The target is the protease inhibitor Inh from Geothermobacter hydrogeniphilus.

Target sequence: MRRPNHERGVARLLILLLLCATTVRAEEIPLGLTDLPRLAGQWQGDLTSCDQQDCVRWETGLRLNLEPGPPPTGRWHSESYRADWQSEMRFSGGKLLLRYRDLEIPFTLHRADDGHLRLEGSYRGHWLWFPRVNHIRLDKLPAGKNAP

Starting nanobody, numbered sequentially along the chain: QVQLVESGGGSVQAGGSLRLSCAASGRTSDFFATAWFRQAPGKERENVAVINRVGDRTYYAESVKGRFTISRDNAKNTVYLQMNSLKPEDTAVYYCAAMRSPLGDPSDPRTYDYWGQGTQVTVSS

Predicted starting complex, target first:
Amino acid sequence: MRRPNHERGVARLLILLLLCATTVRAEEIPLGLTDLPRLAGQWQGDLTSCDQQDCVRWETGLRLNLEPGPPPTGRWHSESYRADWQSEMRFSGGKLLLRYRDLEIPFTLHRADDGHLRLEGSYRGHWLWFPRVNHIRLDKLPAGKNAP
Amino acid sequence: QVQLVESGGGSVQAGGSLRLSCAASGRTSDFFATAWFRQAPGKERENVAVINRVGDRTYYAESVKGRFTISRDNAKNTVYLQMNSLKPEDTAVYYCAAMRSPLGDPSDPRTYDYWGQGTQVTVSS
Repeated sequence: MRRPNHERGVARLLILLLLCATTVRAEEIPLGLTDLPRLAGQWQGDLTSCDQQDCVRWETGLRLNLEPGPPPTGRWHSESYRADWQSEMRFSGGKLLLRYRDLEIPFTLHRADDGHLRLEGSYRGHWLWFPRVNHIRLDKLPAGKNAP
Repeated sequence: QVQLVESGGGSVQAGGSLRLSCAASGRTSDFFATAWFRQAPGKERENVAVINRVGDRTYYAESVKGRFTISRDNAKNTVYLQMNSLKPEDTAVYYCAAMRSPLGDPSDPRTYDYWGQGTQVTVSS
């Protein structure tokens, strides 16, 4: 039986829009401080920035290492920019909050169809004069494995 | 422990050129971007130019495109701003700044972690 939700070679724009809409199908899992052991470890993903009409993937090699602490800390790495920074971790409203300077990004946890865990976060930003919404999507890596 | 030190400011007549330098010391391998900002009397601090750590991507404010060039010398941990065809409107204190995270807007001064003390540029007509 064919799988009709993944048409071969169909319009590139439709596939991108469907991926943005359909990748959030996974069940959201509420988060609290007791979830640190499940969250700890390596995560890998991307940063996409959107205005009213268009989305652009600004970073495809974004990594996050969540360390349980004390204090709980997120260590970030960008492959594209070879940059490292750190976020403070806290939990509120069923979400993981990662704070760097004045920027605090709320993340929700999801389980994908194949069972792997995914963190998704969004925040309001700007590029020069124009407001944008930035989306971060991170997939948990198996223990002891680094991103290729 | 990271320090940024600007140099090269001064006075010049309109149409002239200046080259600013921003020397970084300490742990500089973590920077996502280095930028020049400027602030004229009575105005808000504004982004002038940005260069990423590798040096292969640059951004310029519209008011300086074609006149200013940002560059870097990784061996010296130094970022430069070459300012040509200077105008009296370019008179300001120029600041070097560095940011660690790509998550912020590089044109927004609030996203920068480290700042120099500033160097005065004065362009007389």

All structures and outcomes here are a model's predictions, and none has been checked by experiment.

## Trial 1: Positions 53 and 107

What happens when the binder's arginine 53 changes to glycine in CDR2 and serine 107 to asparagine in CDR3?

Result: The pair ranks about level with the starting design, which remains the reference, the best design so far. The start has no reliable placement on the target. Here Gly53 grazes target Tyr81, while Asn107 rests against target His126 and hydrogen-bonds to the target's Leu128 backbone, for no net gain.

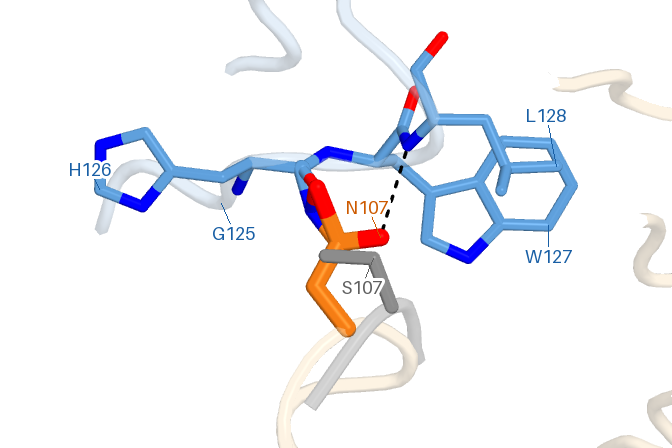
Serine 107 to asparagine near target His126 and Leu128, with the old side chain gray, the new one orange and target residues blue. Here and below, any dashes link polar atoms that lie close in one sampled model; a bond that most other predictions lack is treated as absent in the text.

## Trial 2: Position 105

How does changing aspartate 105 to asparagine in CDR3 fare?

Result: It is predicted to weaken binding. The change removes a negative charge while keeping the shape, but neither version docks reliably, so contacts offer no explanation.

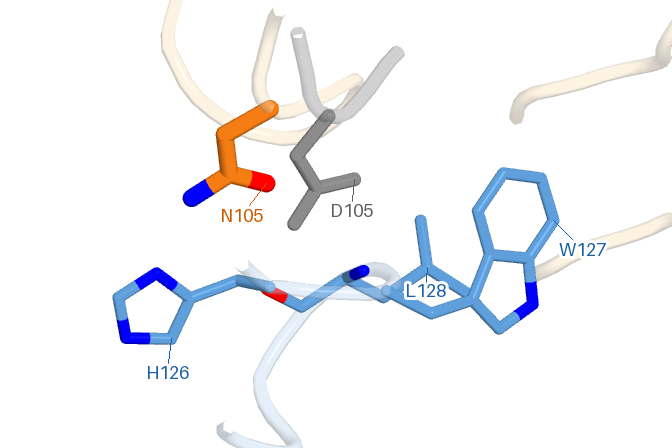
Aspartate 105 to asparagine, beside target His126, Trp127 and Leu128.

## Trial 3: Position 112

What comes of changing tyrosine 112 to tryptophan in CDR3?

Result: The design ranks worse. With the larger ring the binder's position is still uncertain, and the cause is unclear.

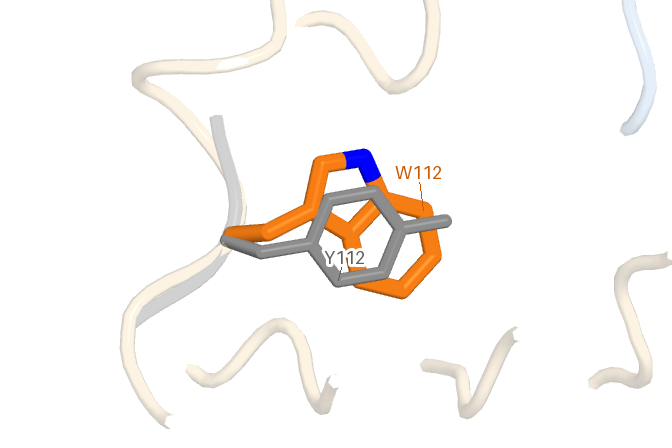
Tyrosine 112 to tryptophan, with no target residue close enough to draw.

## Trial 4: Positions 103 and 107

What if leucine 103 changes to tyrosine and serine 107 to leucine, both in CDR3?

Result: The pair is predicted to bind worse. Both changes add bulk, but without a settled complex neither can be singled out.

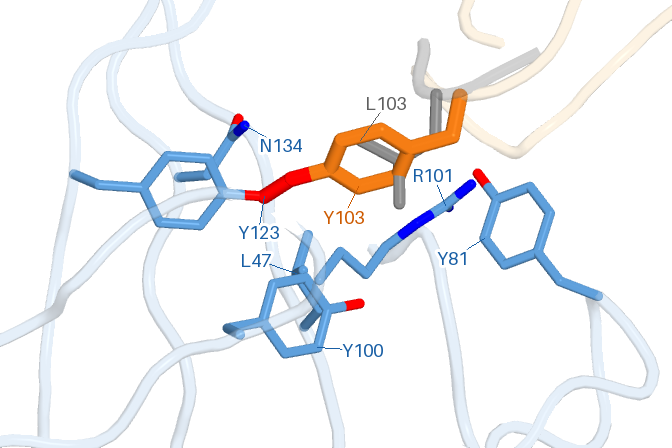
Leucine 103 to tyrosine, near target Leu47, Tyr81, Tyr100 and Tyr123.

## Trial 5: Position 102

What does changing proline 102 to phenylalanine do in CDR3?

Result: It is predicted to be damaging. Proline restricts the backbone, so losing it may loosen the loop, though there are no dependable contacts to check.

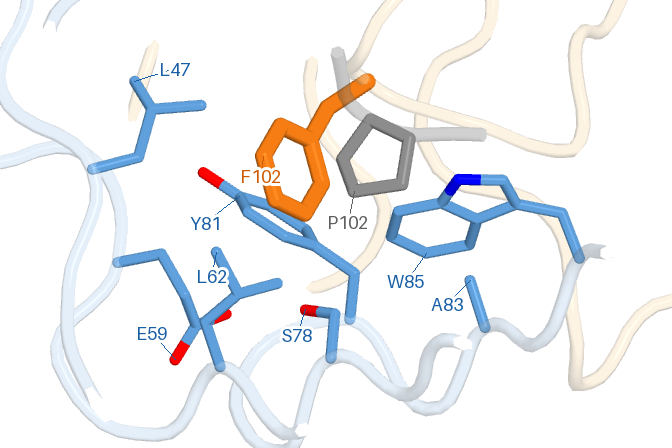
Proline 102 to phenylalanine, among target Leu47, Ser78, Tyr81 and Trp85.

## Trial 6: Positions 31 and 32

How does CDR1 respond to changing phenylalanine 31 to isoleucine and phenylalanine 32 to tyrosine?

Result: The design ranks worse. One ring is removed and the other gains a hydroxyl, but the docking is too uncertain to show which matters.

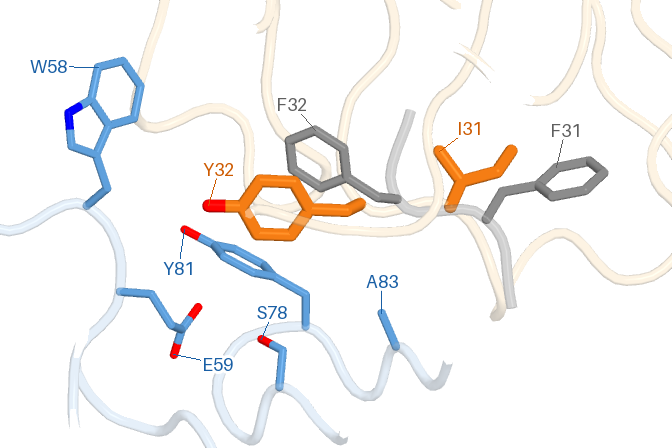
Phenylalanine 31 to isoleucine and phenylalanine 32 to tyrosine, near target Trp58 and Tyr81.

## Trial 7: Positions 103 and 105

What follows from changing leucine 103 to phenylalanine and aspartate 105 to serine in CDR3?

Result: Together they are predicted to weaken binding, again without a trustworthy placement. As in trial 2, a design lacking Asp105 falls back, although here the new ring could also be responsible.

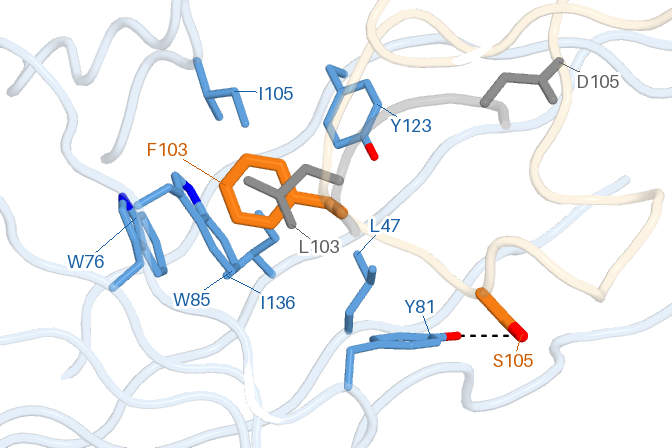
Leucine 103 to phenylalanine and aspartate 105 to serine, near target Leu47, Trp85 and Tyr123.

## Trial 8: Position 110

What is the effect of changing arginine 110 to tyrosine in CDR3?

Result: It is predicted to be tolerated, and the reference stays. Tyr110 only brushes target Arg101 and Asp102, which suggests it lies at the edge of the interface.

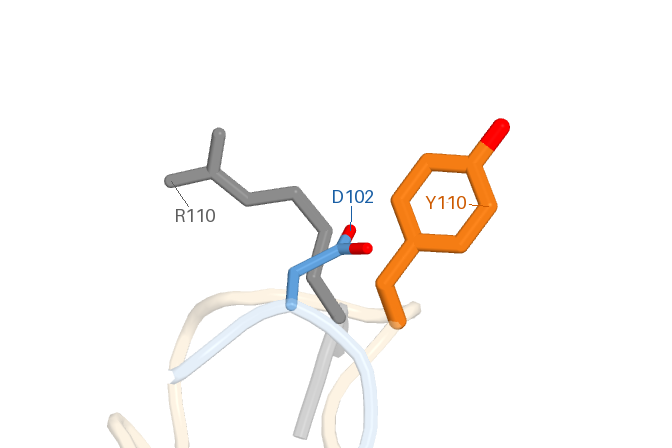
Arginine 110 to tyrosine, beside target Asp102.

## Trial 9: Position 113

How does the binder fare with aspartate 113 changed to serine in CDR3?

Result: It is predicted to bind worse. A negative charge is lost, but neither model is firm enough to identify a partner for it.

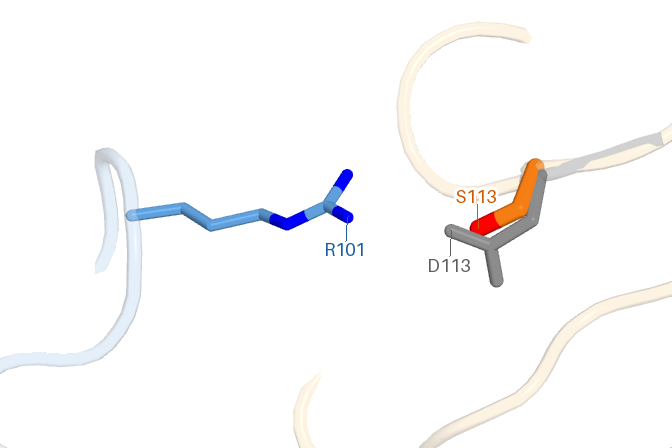
Aspartate 113 to serine, beside target Arg101.

## Trial 10: Position 99

What about changing methionine 99 to tyrosine in CDR3?

Result: This ranks worse. A rigid ring replaces a flexible chain, and the unresolved docking leaves the loss unexplained.

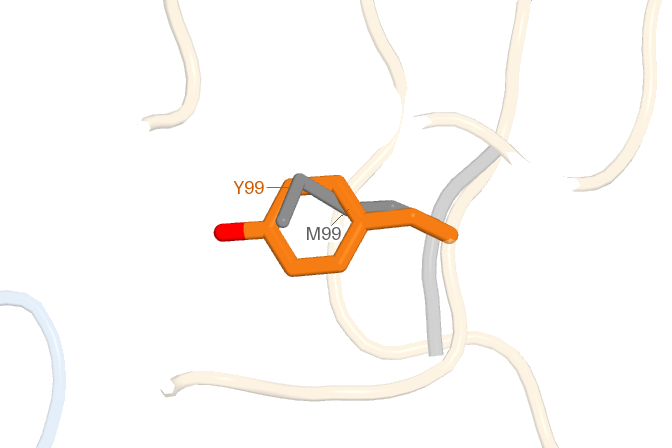
Methionine 99 to tyrosine, with no target residue within drawing range.

## Trial 11: Positions 30 and 112

What happens with aspartate 30 changed to isoleucine in CDR1 and tyrosine 112 to glutamine in CDR3?

Result: The ranking is essentially unchanged, so the start remains the reference. Ile30 skims target Tyr81, Arg82 and Ala83, and Gln112 just reaches target Arg101. Such light contacts probably add little.

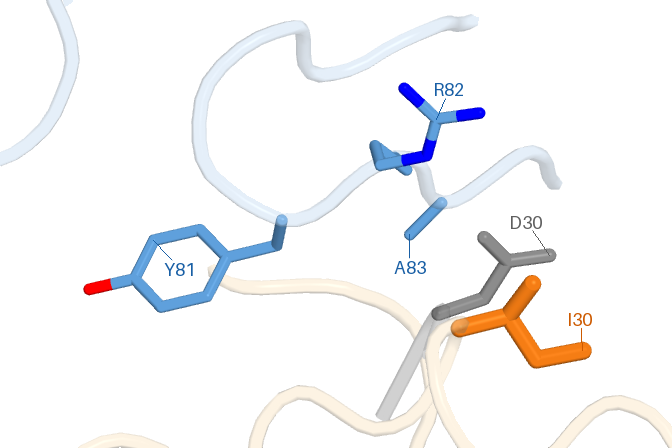
Aspartate 30 to isoleucine, near target Tyr81, Arg82 and Ala83.

## Trial 12: Position 30

What does changing aspartate 30 to asparagine in CDR1 do?

Result: It is predicted to strengthen binding and becomes the reference. The binder now has a defined placement, with Asn30 lightly touching target Arg82, Ala83 and Asp84. Removing the charge may ease repulsion from Asp84. Isoleucine also removed it without a gain, though alongside another change, so the explanation is tentative.

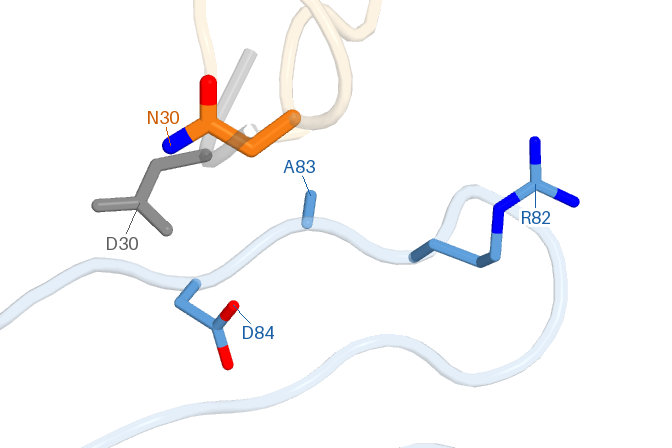
Aspartate 30 to asparagine, beside target Arg82, Ala83 and Asp84.

## Trial 13: Position 59

How does changing tyrosine 59 to threonine in CDR2 turn out?

Result: The design is predicted to bind far worse. In the reference, Tyr59 lies against target Trp127 and Leu128 and hydrogen-bonds to Trp127. Threonine is probably too short to do the same, and the binder loses its defined placement.

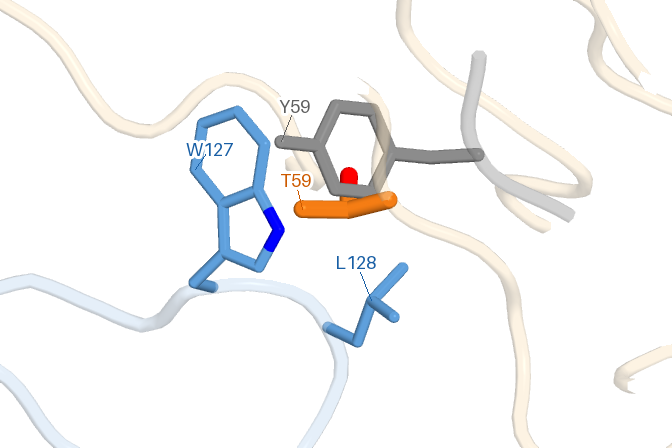
Tyrosine 59 to threonine, next to target Trp127 and Leu128.

## Trial 14: Position 57

What comes of changing arginine 57 to leucine in CDR2?

Result: It is predicted to be neutral and is not kept. Arg57 only grazes target Trp58, whereas leucine sits against target Trp127. However, binder Val50 and Pro106 lose their packing with target Leu128, which may cancel the gain.

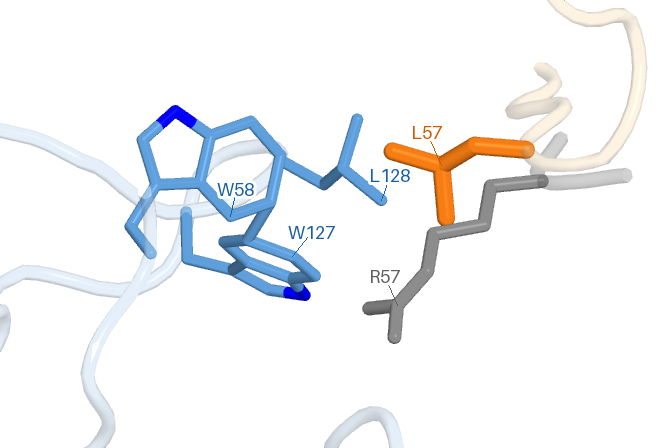
Arginine 57 to leucine, near target Trp58, Trp127 and Leu128.

## Trial 15: Positions 53 and 113

What if arginine 53 in CDR2 and aspartate 113 in CDR3 both change to valine?

Result: The pair is predicted to be damaging. In the reference, Arg53 hydrogen-bonds to the backbone of target Tyr81, although it lies near the like-charged target Arg82. Asp113 forms a salt bridge with target Arg101 and a hydrogen bond with target Tyr100. Valine side chains can make none of these bonds, and the docking becomes unreliable. Losing Asp113 plausibly contributes, given trial 9.

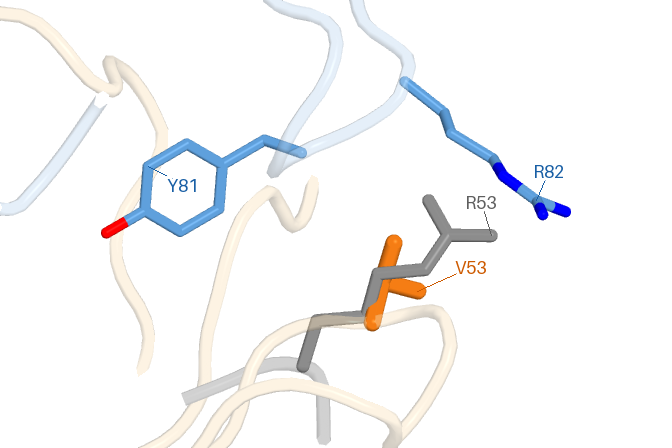
Arginine 53 to valine, beside target Tyr81 and Arg82.

## Trial 16: Positions 52 and 53

How does CDR2 take changing asparagine 52 to isoleucine and arginine 53 to glycine?

Result: The pair is predicted to bind far better and becomes the reference. Asn52 has no lasting target contact, while Ile52 presses against target Tyr81. Gly53 gives up the hydrogen bond to Tyr81 but removes the positive charge near target Arg82. Binder Arg57 also gains packing with target Trp58, and binder Pro102 with target Ser78.

Added hydrophobic contact and reduced repulsion could both help. Gly53 brought no gain in trial 1's combination, so neither change can take the credit alone.

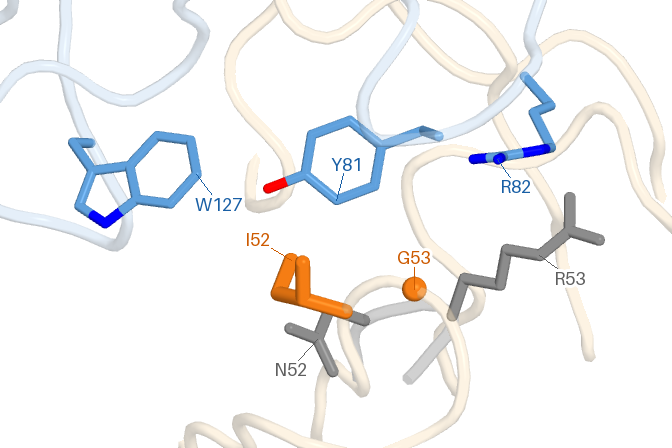
Asparagine 52 to isoleucine and arginine 53 to glycine, near target Tyr81, Arg82 and Trp127.

## Trial 17: Positions 101 and 109

What follows from changing serine 101 to threonine and proline 109 to glutamate in CDR3?

Result: The pair is predicted to be advantageous and is carried forward as the reference. Thr101 sits against target Trp85 and Tyr100, as serine does, with an extra methyl group. Position 109 has no persistent target contact in either form.

Elsewhere, binder Val50 and Tyr59 gain packing with target Trp129, and binder Arg57 trades its contact with target Trp58 for a salt bridge with target Asp54. Binder Ile52 leaves target Tyr81, and binder Leu103 leaves target Leu47. The benefit may come from this reseating, which cannot be assigned to either change.

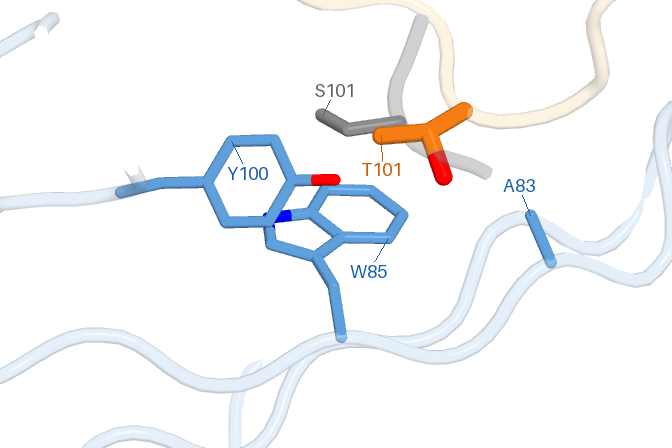
Serine 101 to threonine, beside target Ala83, Trp85 and Tyr100.

## Trial 18: Positions 32 and 104

What happens when phenylalanine 32 in CDR1 and glycine 104 in CDR3 both change to valine?

Result: The design ranks far worse. Phe32 spans target Trp58 and Tyr81, but Val32 reaches only Tyr81. Gly104 grazes target Leu103 and Trp127, whereas Val104 packs against that leucine.

The binder's own Leu103 gains a backbone hydrogen bond to target Tyr123, and its Asp105 meets target His126. However, binder Val50 and Tyr59 lose target Trp129, and the bridge from binder Arg57 to target Asp54 breaks. Either the lost ring or the bulkier loop could be shifting the binder.

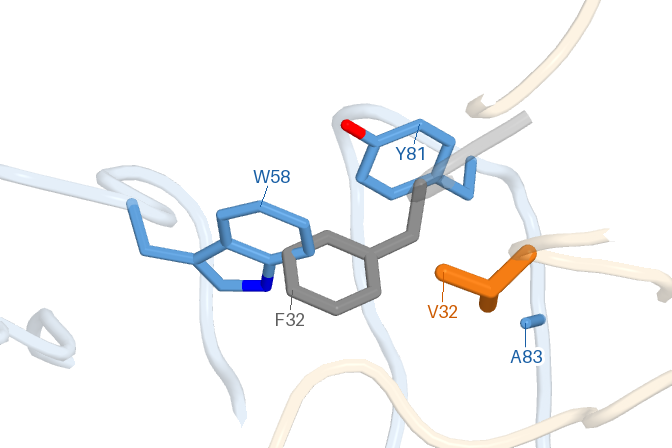
Phenylalanine 32 to valine, near target Trp58, Tyr81 and Ala83.

## What the predictions favor

The best design comes from trial 17 and carries Asn30, Ile52, Gly53, Thr101 and Glu109. It ranks far better than the start and has a confidently predicted interface.

Final sequence: QVQLVESGGGSVQAGGSLRLSCAASGRTSNFFATAWFRQAPGKERENVAVIIGVGDRTYYAESVKGRFTISRDNAKNTVYLQMNSLKPEDTAVYYCAAMRTPLGDPSDERTYDYWGQGTQVTVSS

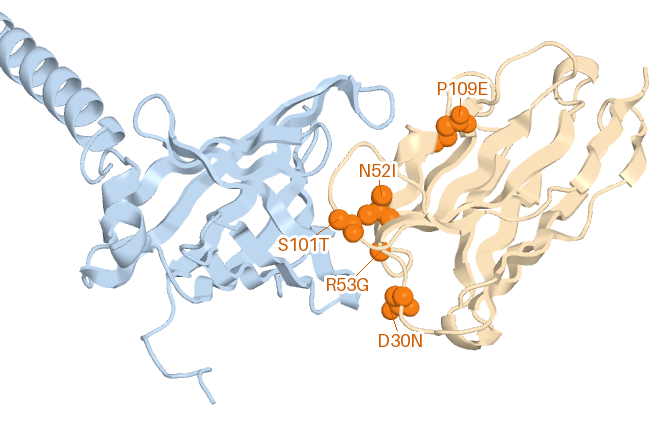
The final complex, with the target pale blue, the binder pale orange and side chains that differ from the start as orange spheres.

The predictions favor covering the target's aromatic and hydrophobic surfaces. On the binder, the Phe32 ring spans target Trp58 and Tyr81, with hydrophobic Ile52 also against Trp58. The compact run of Thr101, Pro102 and Leu103 covers target Trp85 and its neighbors Tyr100, Leu47, Ser78 and Tyr81.

The target's Leu128 and Trp129 favor a large aromatic at binder position 59, whose tyrosine also hydrogen-bonds to target Arg132. Binder Asn47, Val50, Ala61 and Pro106 add packing around this loop, while binder Asp105 and Ser107 hydrogen-bond to its Leu128 backbone. Binder Asp113 pairs with target Arg101, and binder Arg57 with target Asp54, although leucine at 57 was tolerated earlier.

On the binder, the predictions favor neutral asparagine at 30 and, together with Ile52, glycine at 53. They argue against shrinking Tyr59, neutralizing Asp105 or Asp113, and placing larger aromatics at 99, 102 or 112. On the weaker evidence of paired changes, they also discourage replacing Phe32 or enlarging positions 103 and 104.